# A minibinder against a DUF7793 protein

The target was a DUF7793 domain-containing protein from Cytophagales, and the sequence used may represent just one domain of it.

Target sequence: MKFRENEYTTMFVENGILHFYYKEVDVIDLNVAKICVSERLEFSENNEYPCLVDSAKTHNITKEARDYFAKEGNELITANAILVRSSVFKMIVNFFIQINKPAKPTKMFTNKDQALLWLEQFKN

The site combined a largely hydrophobic helical stretch, a second helix bearing charged side chains, and nearby strands and loops. The binder was a helical protein of 66 residues.

Starting sequence: VSLETFDRLERAIMRLSGVDRRRIGRLREMFAALSDDDERREMISLAREIYEYLREGRSPESLFAF

In silico complex, binder last:
Amino acid sequence: MKFRENEYTTMFVENGILHFYYKEVDVIDLNVAKICVSERLEFSENNEYPCLVDSAKTHNITKEARDYFAKEGNELITANAILVRSSVFKMIVNFFIQINKPAKPTKMFTNKDQALLWLEQFKN
Amino acid sequence: VSLETFDRLERAIMRLSGVDRRRIGRLREMFAALSDDDERREMISLAREIYEYLREGRSPESLFAF
């Protein structure tokens, strides 16, 4: 199983799903966001994947970093399943996603197995 | 934290986003169903963040990007 690790993330492909796990980082600013996206794109080797993002250890993401993830961060991704700690965050975000749809299918989960199951439909 | 505080913030989000009022009623019901004050405070905090994104001309889906 191929994997890559840097200061900010661990990533690997398993069963046709890209796993993208954030490490404990105080602040994810625009510079860090660019590194994270660049590392993922290099790791993907021009392949598209549904992506499981583990955000449980993220604490502070700047508005500029979020904008970058929302635009440049979707390259080579067929869908995003995002693991979050807060059921309230999951609830309000999934409500707004239904109304203001992101460029790629995106959904929040508090359960990893449910996230992986949802991603099955977006495999190539 | 009260339903009235959430209602004012919810309506402000609707004006900026153009979301159908029928759909917004679900968000209010979700808030009213929370019994834990910490959860209510978290929901208001997140709604304020969404409002600030909209007021700045940002897309609220950026708040959800990782």

Every structure and outcome was computed rather than measured, with effects inferred by comparing predicted interfaces. Each variant was judged against the parent sequence, the best design up to that point.

## The target's hydrophobic helix

The first variant changed L to Y at binder position 27, and the modelled interface deteriorated. From helix 2, leucine had rested against target I92, F95 and F96. Tyrosine kept only F95, and binder I50 also lost I92, suggesting that the larger ring fitted this patch poorly.

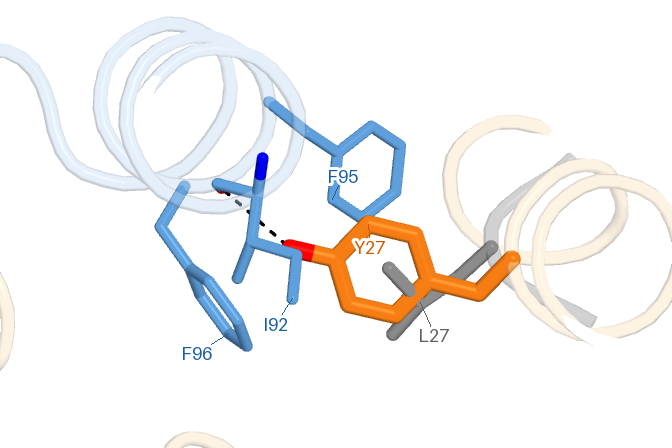
L to Y at position 27 near target I92, F95 and F96, with the old side chain gray, the new one orange and target residues blue. Throughout, dashed lines are the polar contacts of just the one model drawn; some don't hold up in repeat predictions, and the text doesn't count them.

Changing E to T at position 42, in helix 3, made the modelled interface worse. Glutamate had hydrogen-bonded to target S86 and lain against V88. The shorter threonine lost the bond and only grazed V88, although binder L34 now reached that valine. Reach or charge may have mattered, but this variant could not distinguish them.

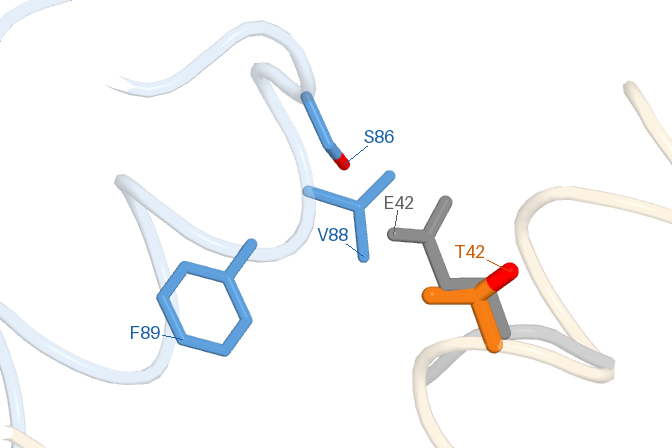
E to T at position 42, beside target S86, V88 and F89.

With I to Y at position 24, in helix 2, the modelled interface was essentially unchanged. Isoleucine had scarcely met target F95, whereas tyrosine lay against F96. Binder F66 gained target R66, but binder L27 lost I92 and binder E61 lost P102, so gains and losses may have cancelled.

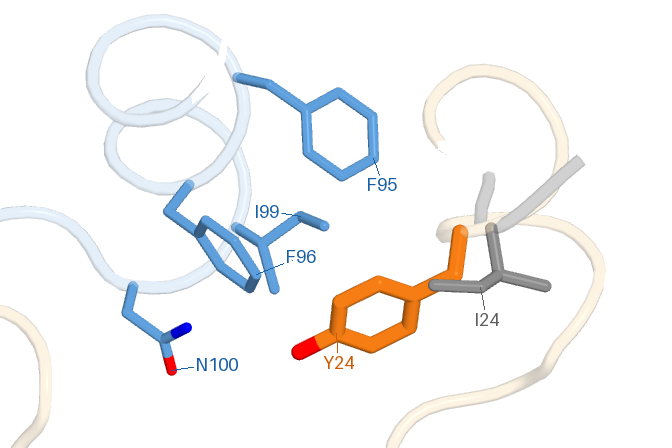
I to Y at position 24, with target F95, F96, I99 and N100.

The next variant paired L to F at position 27 with F to W at position 64, and the modelled interface stayed about level. Binder F27 retained target I92 and F95 but not F96. In helix 4, binder W64 kept target V93 and I97, gave up F96, and extended to N100, P102 and T106. The pairing could have concealed opposing effects, and neither change was kept.

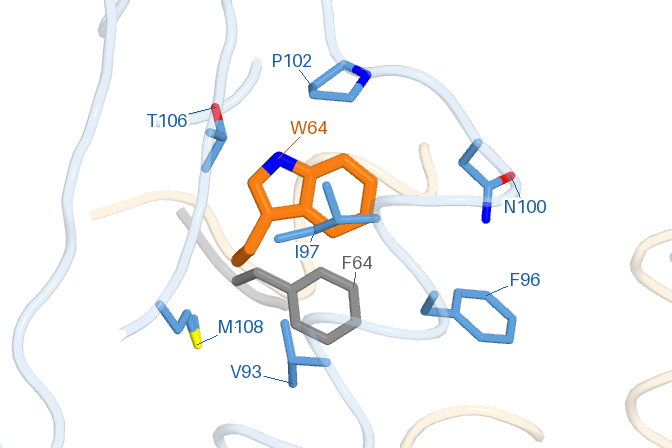
F to W at position 64, among target V93, F96, I97, N100, P102 and T106.

On changing L to N at position 27, the modelled interface deteriorated sharply. The binder could no longer be placed with confidence, so no new contacts could be read. A polar amide probably made a poor substitute for leucine against the nonpolar target residues I92, F95 and F96.

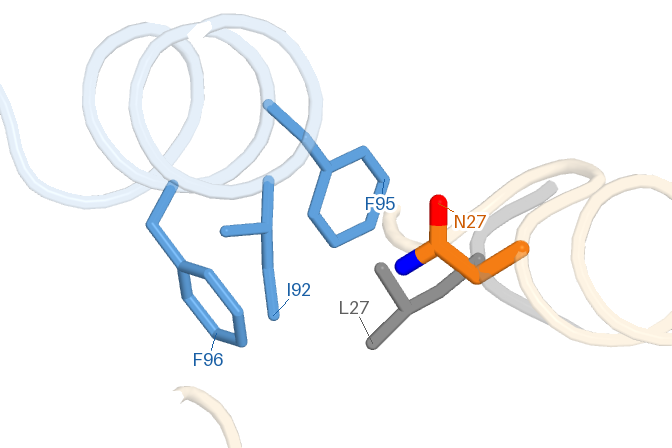
L to N at position 27, overlaid on the parent's pose beside target I92, F95 and F96.

Exchanging L for M at position 46, in helix 3, made little difference to the modelled interface. Both side chains touched target F89 and I92, and flexible, nonpolar methionine apparently did the same job as leucine.

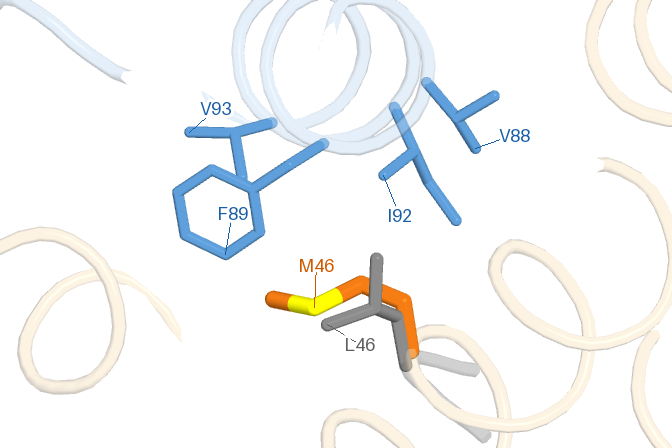
L to M at position 46, facing target V88, F89, I92 and V93.

## Binder helices 3 and 4

The change from L to W at position 63 improved the modelled interface. In helix 4, leucine had offered a backbone hydrogen bond to target R66. Tryptophan preserved it and also settled against target F89, I92 and V93, plausibly covering hydrophobic surface that leucine had left unused. Elsewhere, binder M30 gained target F95, binder Y53 gained R66 and binder E52 formed a salt bridge with K63, while binder F64 lost F96. This variant became the parent sequence.

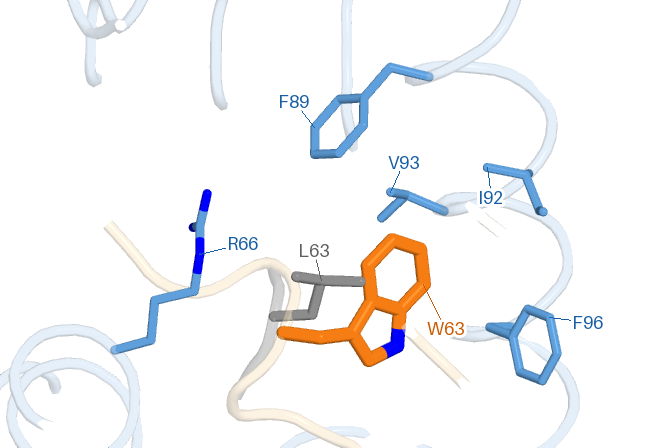
L to W at position 63, with target R66, F89, I92, V93 and F96.

When L to Y at position 46 was combined with P to V at position 60, the modelled interface improved. Tyrosine touched target V88, F89 and I92, as leucine had in this parent. In helix 4, binder P60 had met target N100, whereas valine met F96, a more natural partner for a nonpolar side chain. The salt bridge from binder E52 disappeared. Either change could have supplied the benefit, and both were carried forward.

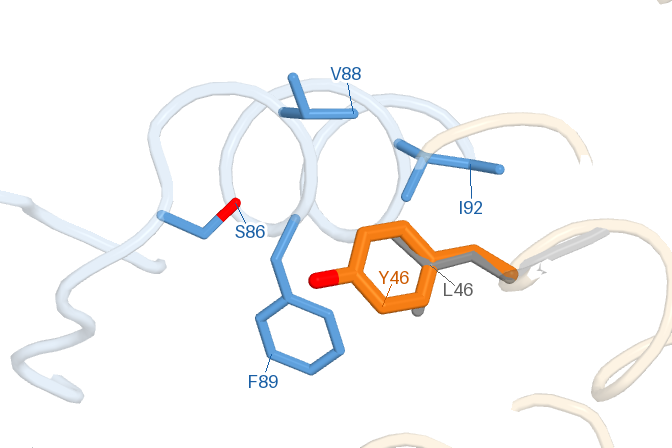
L to Y at position 46, alongside target S86, V88, F89 and I92.

## The charged edge

Changing R to H at position 58, in a binder loop, left the modelled interface much as it was. Arginine had formed salt bridges with target E64 and D67. Histidine replaced these with a hydrogen bond to D67 and still leaned on K63 and D67. The salt bridges seemed dispensable, perhaps because water competes well for exposed charges.

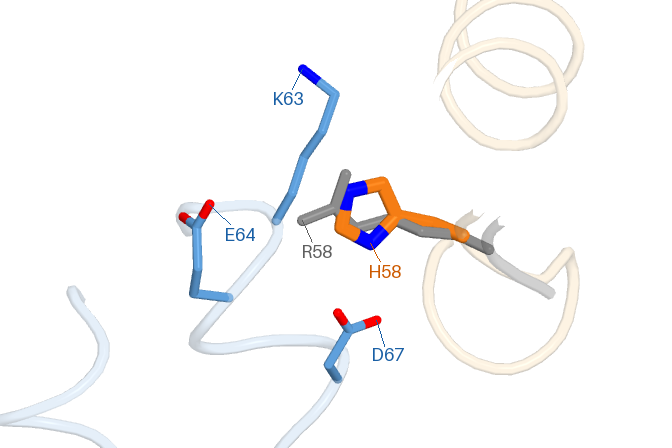
R to H at position 58, near target K63, E64 and D67.

The modelled interface also held steady after E to W at position 56, in helix 3. Glutamate had lain against target K63 and made a salt bridge with it, while tryptophan found no lasting partner. That ion pair apparently contributed little.

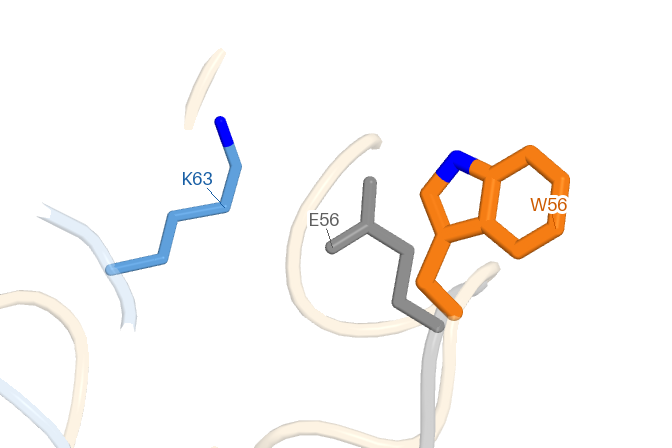
E to W at position 56, next to target K63.

## Binder loops and the flanks of the hydrophobic helix

A variant carrying V to L at position 19 and A to I at position 65 made the modelled interface deteriorate. Binder L19 kept target I99 and added F96. In the terminal loop, binder I65 still touched target F69 and A70 but lacked alanine's backbone hydrogen bond to R66. Binder R58 also lost its salt bridge to target E64. The branched isoleucine may have displaced the backbone, though the two changes were not separated.

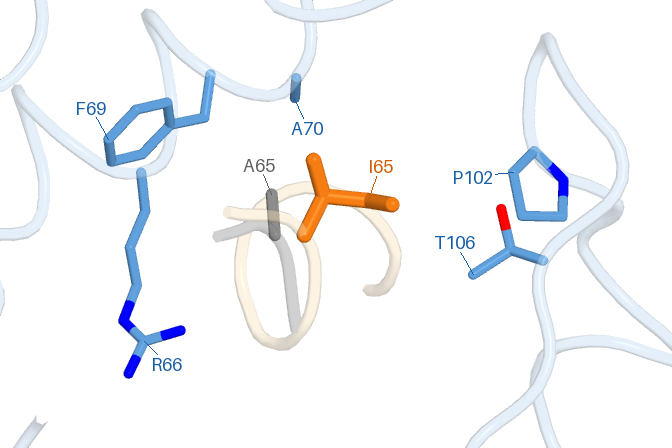
A to I at position 65, with target R66, F69, A70, P102 and T106.

Combining M to Q at position 30 with Y to I at position 46 likewise worsened the modelled interface. In helix 2, methionine had touched target M91 and F95, but the more polar glutamine kept only M91. Isoleucine retained tyrosine's target partners, V88, F89 and I92, while binder W63 lost I92. Thinner hydrophobic coverage was a plausible cause, attributable to either change or both.

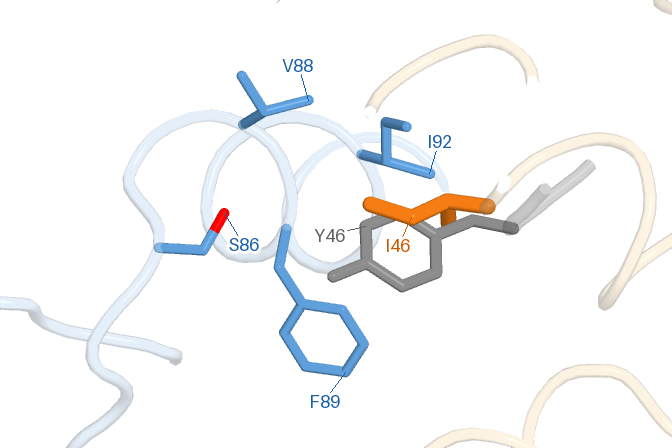
Y to I at position 46, facing target S86, V88, F89 and I92.

After E to D at position 42, the modelled interface showed no clear shift. Like threonine earlier, aspartate lost the hydrogen bond to target S86 and only brushed V88, so those contacts did not explain the different outcomes. The retained negative charge might have mattered, although the parent sequences also differed.

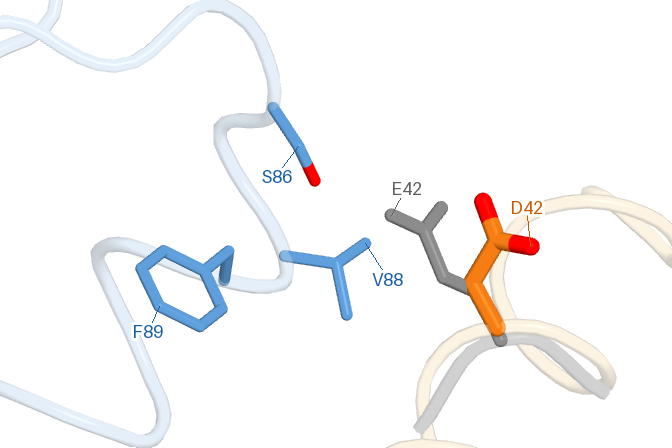
E to D at position 42, beside target S86, V88 and F89.

## The binder's C-terminal end and its neighbours

Made alone, F to W at position 64 improved the modelled interface. Phenylalanine had by now been touching target V93, I97, P102 and M108. Tryptophan kept these and added T106, probably filling the hollow between helix and strand more completely. Binder F66 also gained target Y22, while binder E61 lost a hydrogen bond to the backbone of target A103. This became the new parent sequence.

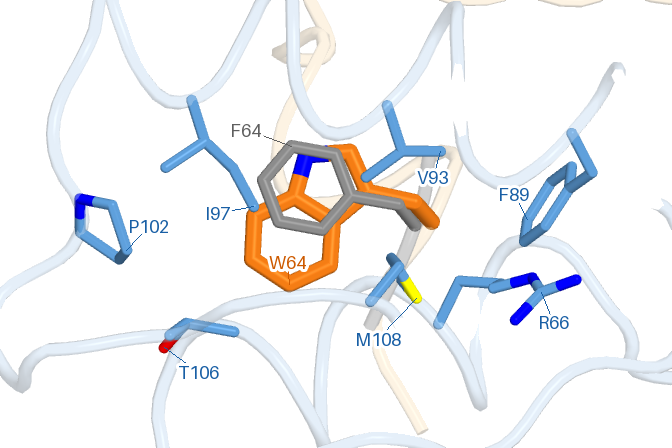
F to W at position 64, among target R66, F89, V93, I97, P102, T106 and M108.

Changing A to S at position 65 had no appreciable effect on the modelled interface. Serine preserved the backbone hydrogen bond to target R66 and the contacts with F69 and A70. Together with the isoleucine variant, this suggested that a small side chain suited the position.

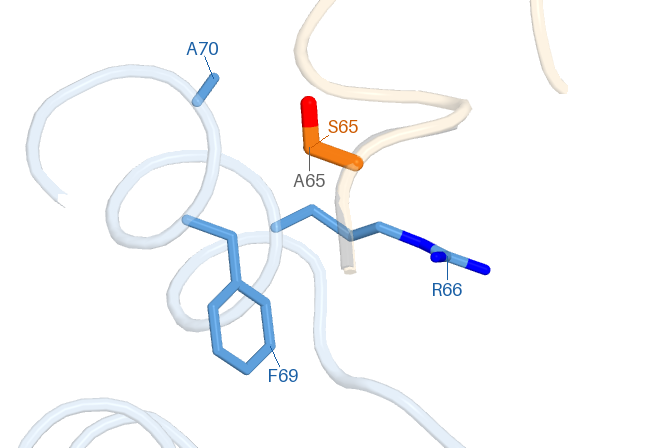
A to S at position 65, with target R66, F69 and A70.

With Y to F at position 53, in helix 3, the modelled interface remained comparable. Both rings lay against target K63 and R66, whose side chains have long nonpolar stems, so the hydroxyl appeared unnecessary.

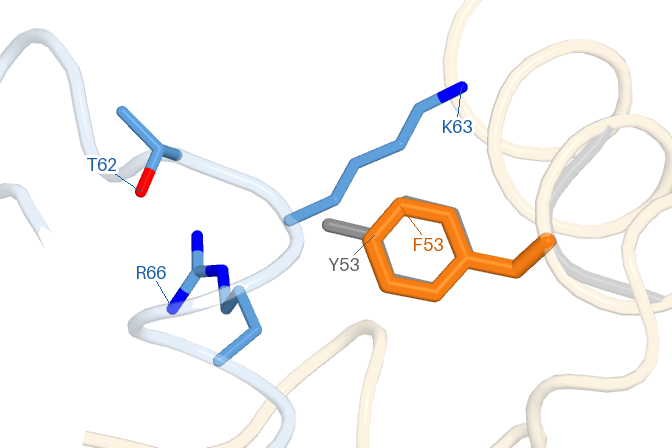
Y to F at position 53, near target T62, K63 and R66.

## From the hydrophobic helix to the target's strands

When L to F at position 27 was made alone, the modelled interface deteriorated. Phenylalanine kept target I92, F95 and F96, but binder I50 lost I92, as it had with tyrosine, while binder M30 gained it. The ring may have disturbed neighbouring packing. In the earlier, neutral pairing, binder W64 might have offset such a cost, though that parent was different.

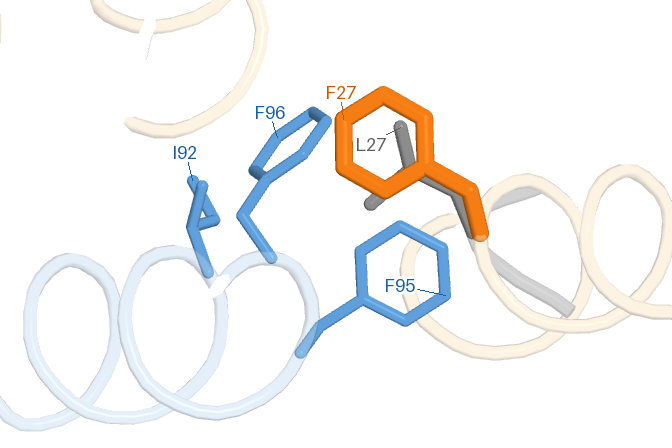
L to F at position 27, against target I92, F95 and F96.

The change from E to L at position 39, in helix 3, neither helped nor harmed the modelled interface noticeably. Both residues touched target V88, and binder Y46 gained a hydrogen bond to target S86. Extra hydrophobicity seemed to offer little at this edge.

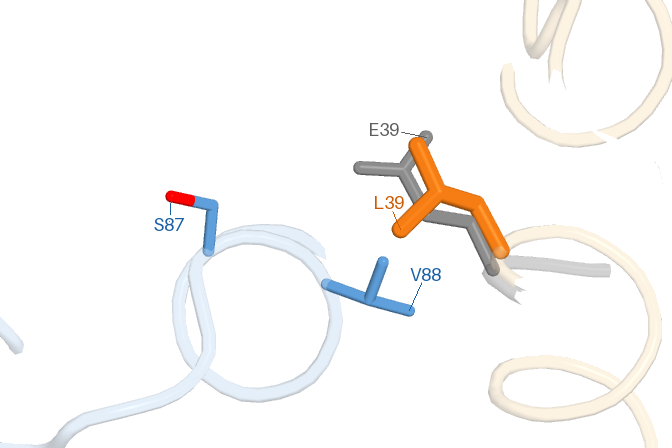
E to L at position 39, beside target S87 and V88.

Changing F to Y at position 66, the binder's terminal residue, left the modelled interface about the same. Tyrosine kept target Y22, S55, T58, I61 and I82, lost F89 and made a backbone hydrogen bond with Y22. This partly polar pocket apparently accepted either ring.

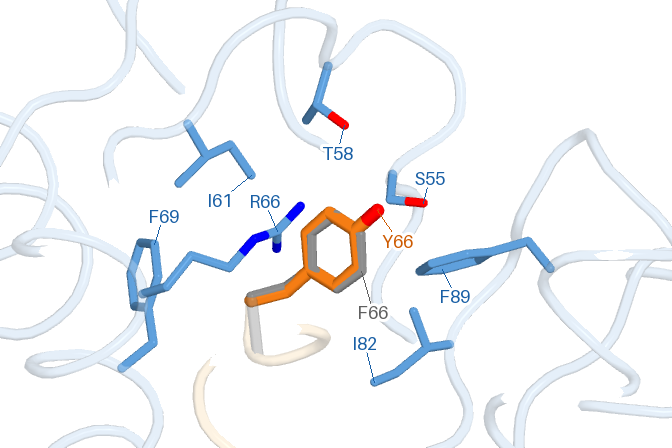
F to Y at position 66, among target S55, T58, I61, R66, F69, I82 and F89.

## The whole interface

The best design carried L to Y at position 46, P to V at position 60, L to W at position 63 and F to W at position 64. Its modelled interface was greatly improved over the start and was predicted with confidence.

Final sequence: VSLETFDRLERAIMRLSGVDRRRIGRLREMFAALSDDDERREMISYAREIYEYLREGRSVESWWAF

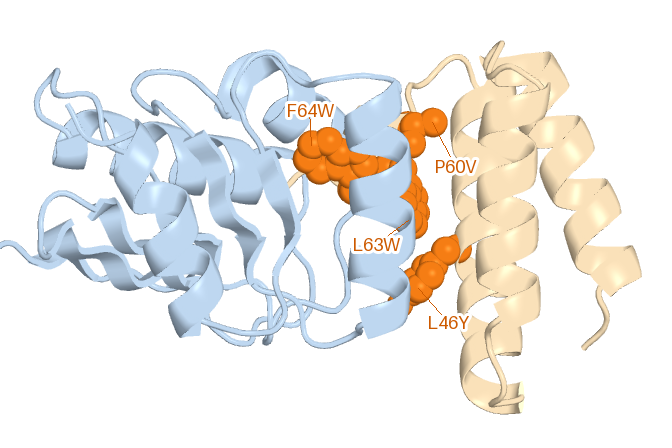
The final complex, with the target pale blue, the binder pale orange and the changed side chains as orange spheres.

The predictions favored close hydrophobic coverage of the target helix from V88 to I99. Tryptophan suited binder position 63, against target F89, I92 and V93, and position 64, reaching toward P102, T106 and M108. Binder Y46 and V60 were favored as a pair. Position 27 did best with leucine against target I92, F95 and F96.

At the binder's tail, the predictions accepted a small residue at 65, with its backbone bonded to target R66, and either aromatic ring tested at 66. An acidic residue appeared preferable at 42, whereas the salt bridges from binder positions 56 and 58 could each be given up. The changes to avoid were aromatic rings and especially asparagine at 27, threonine at 42, and the binder pairings of L19 with I65 and Q30 with I46.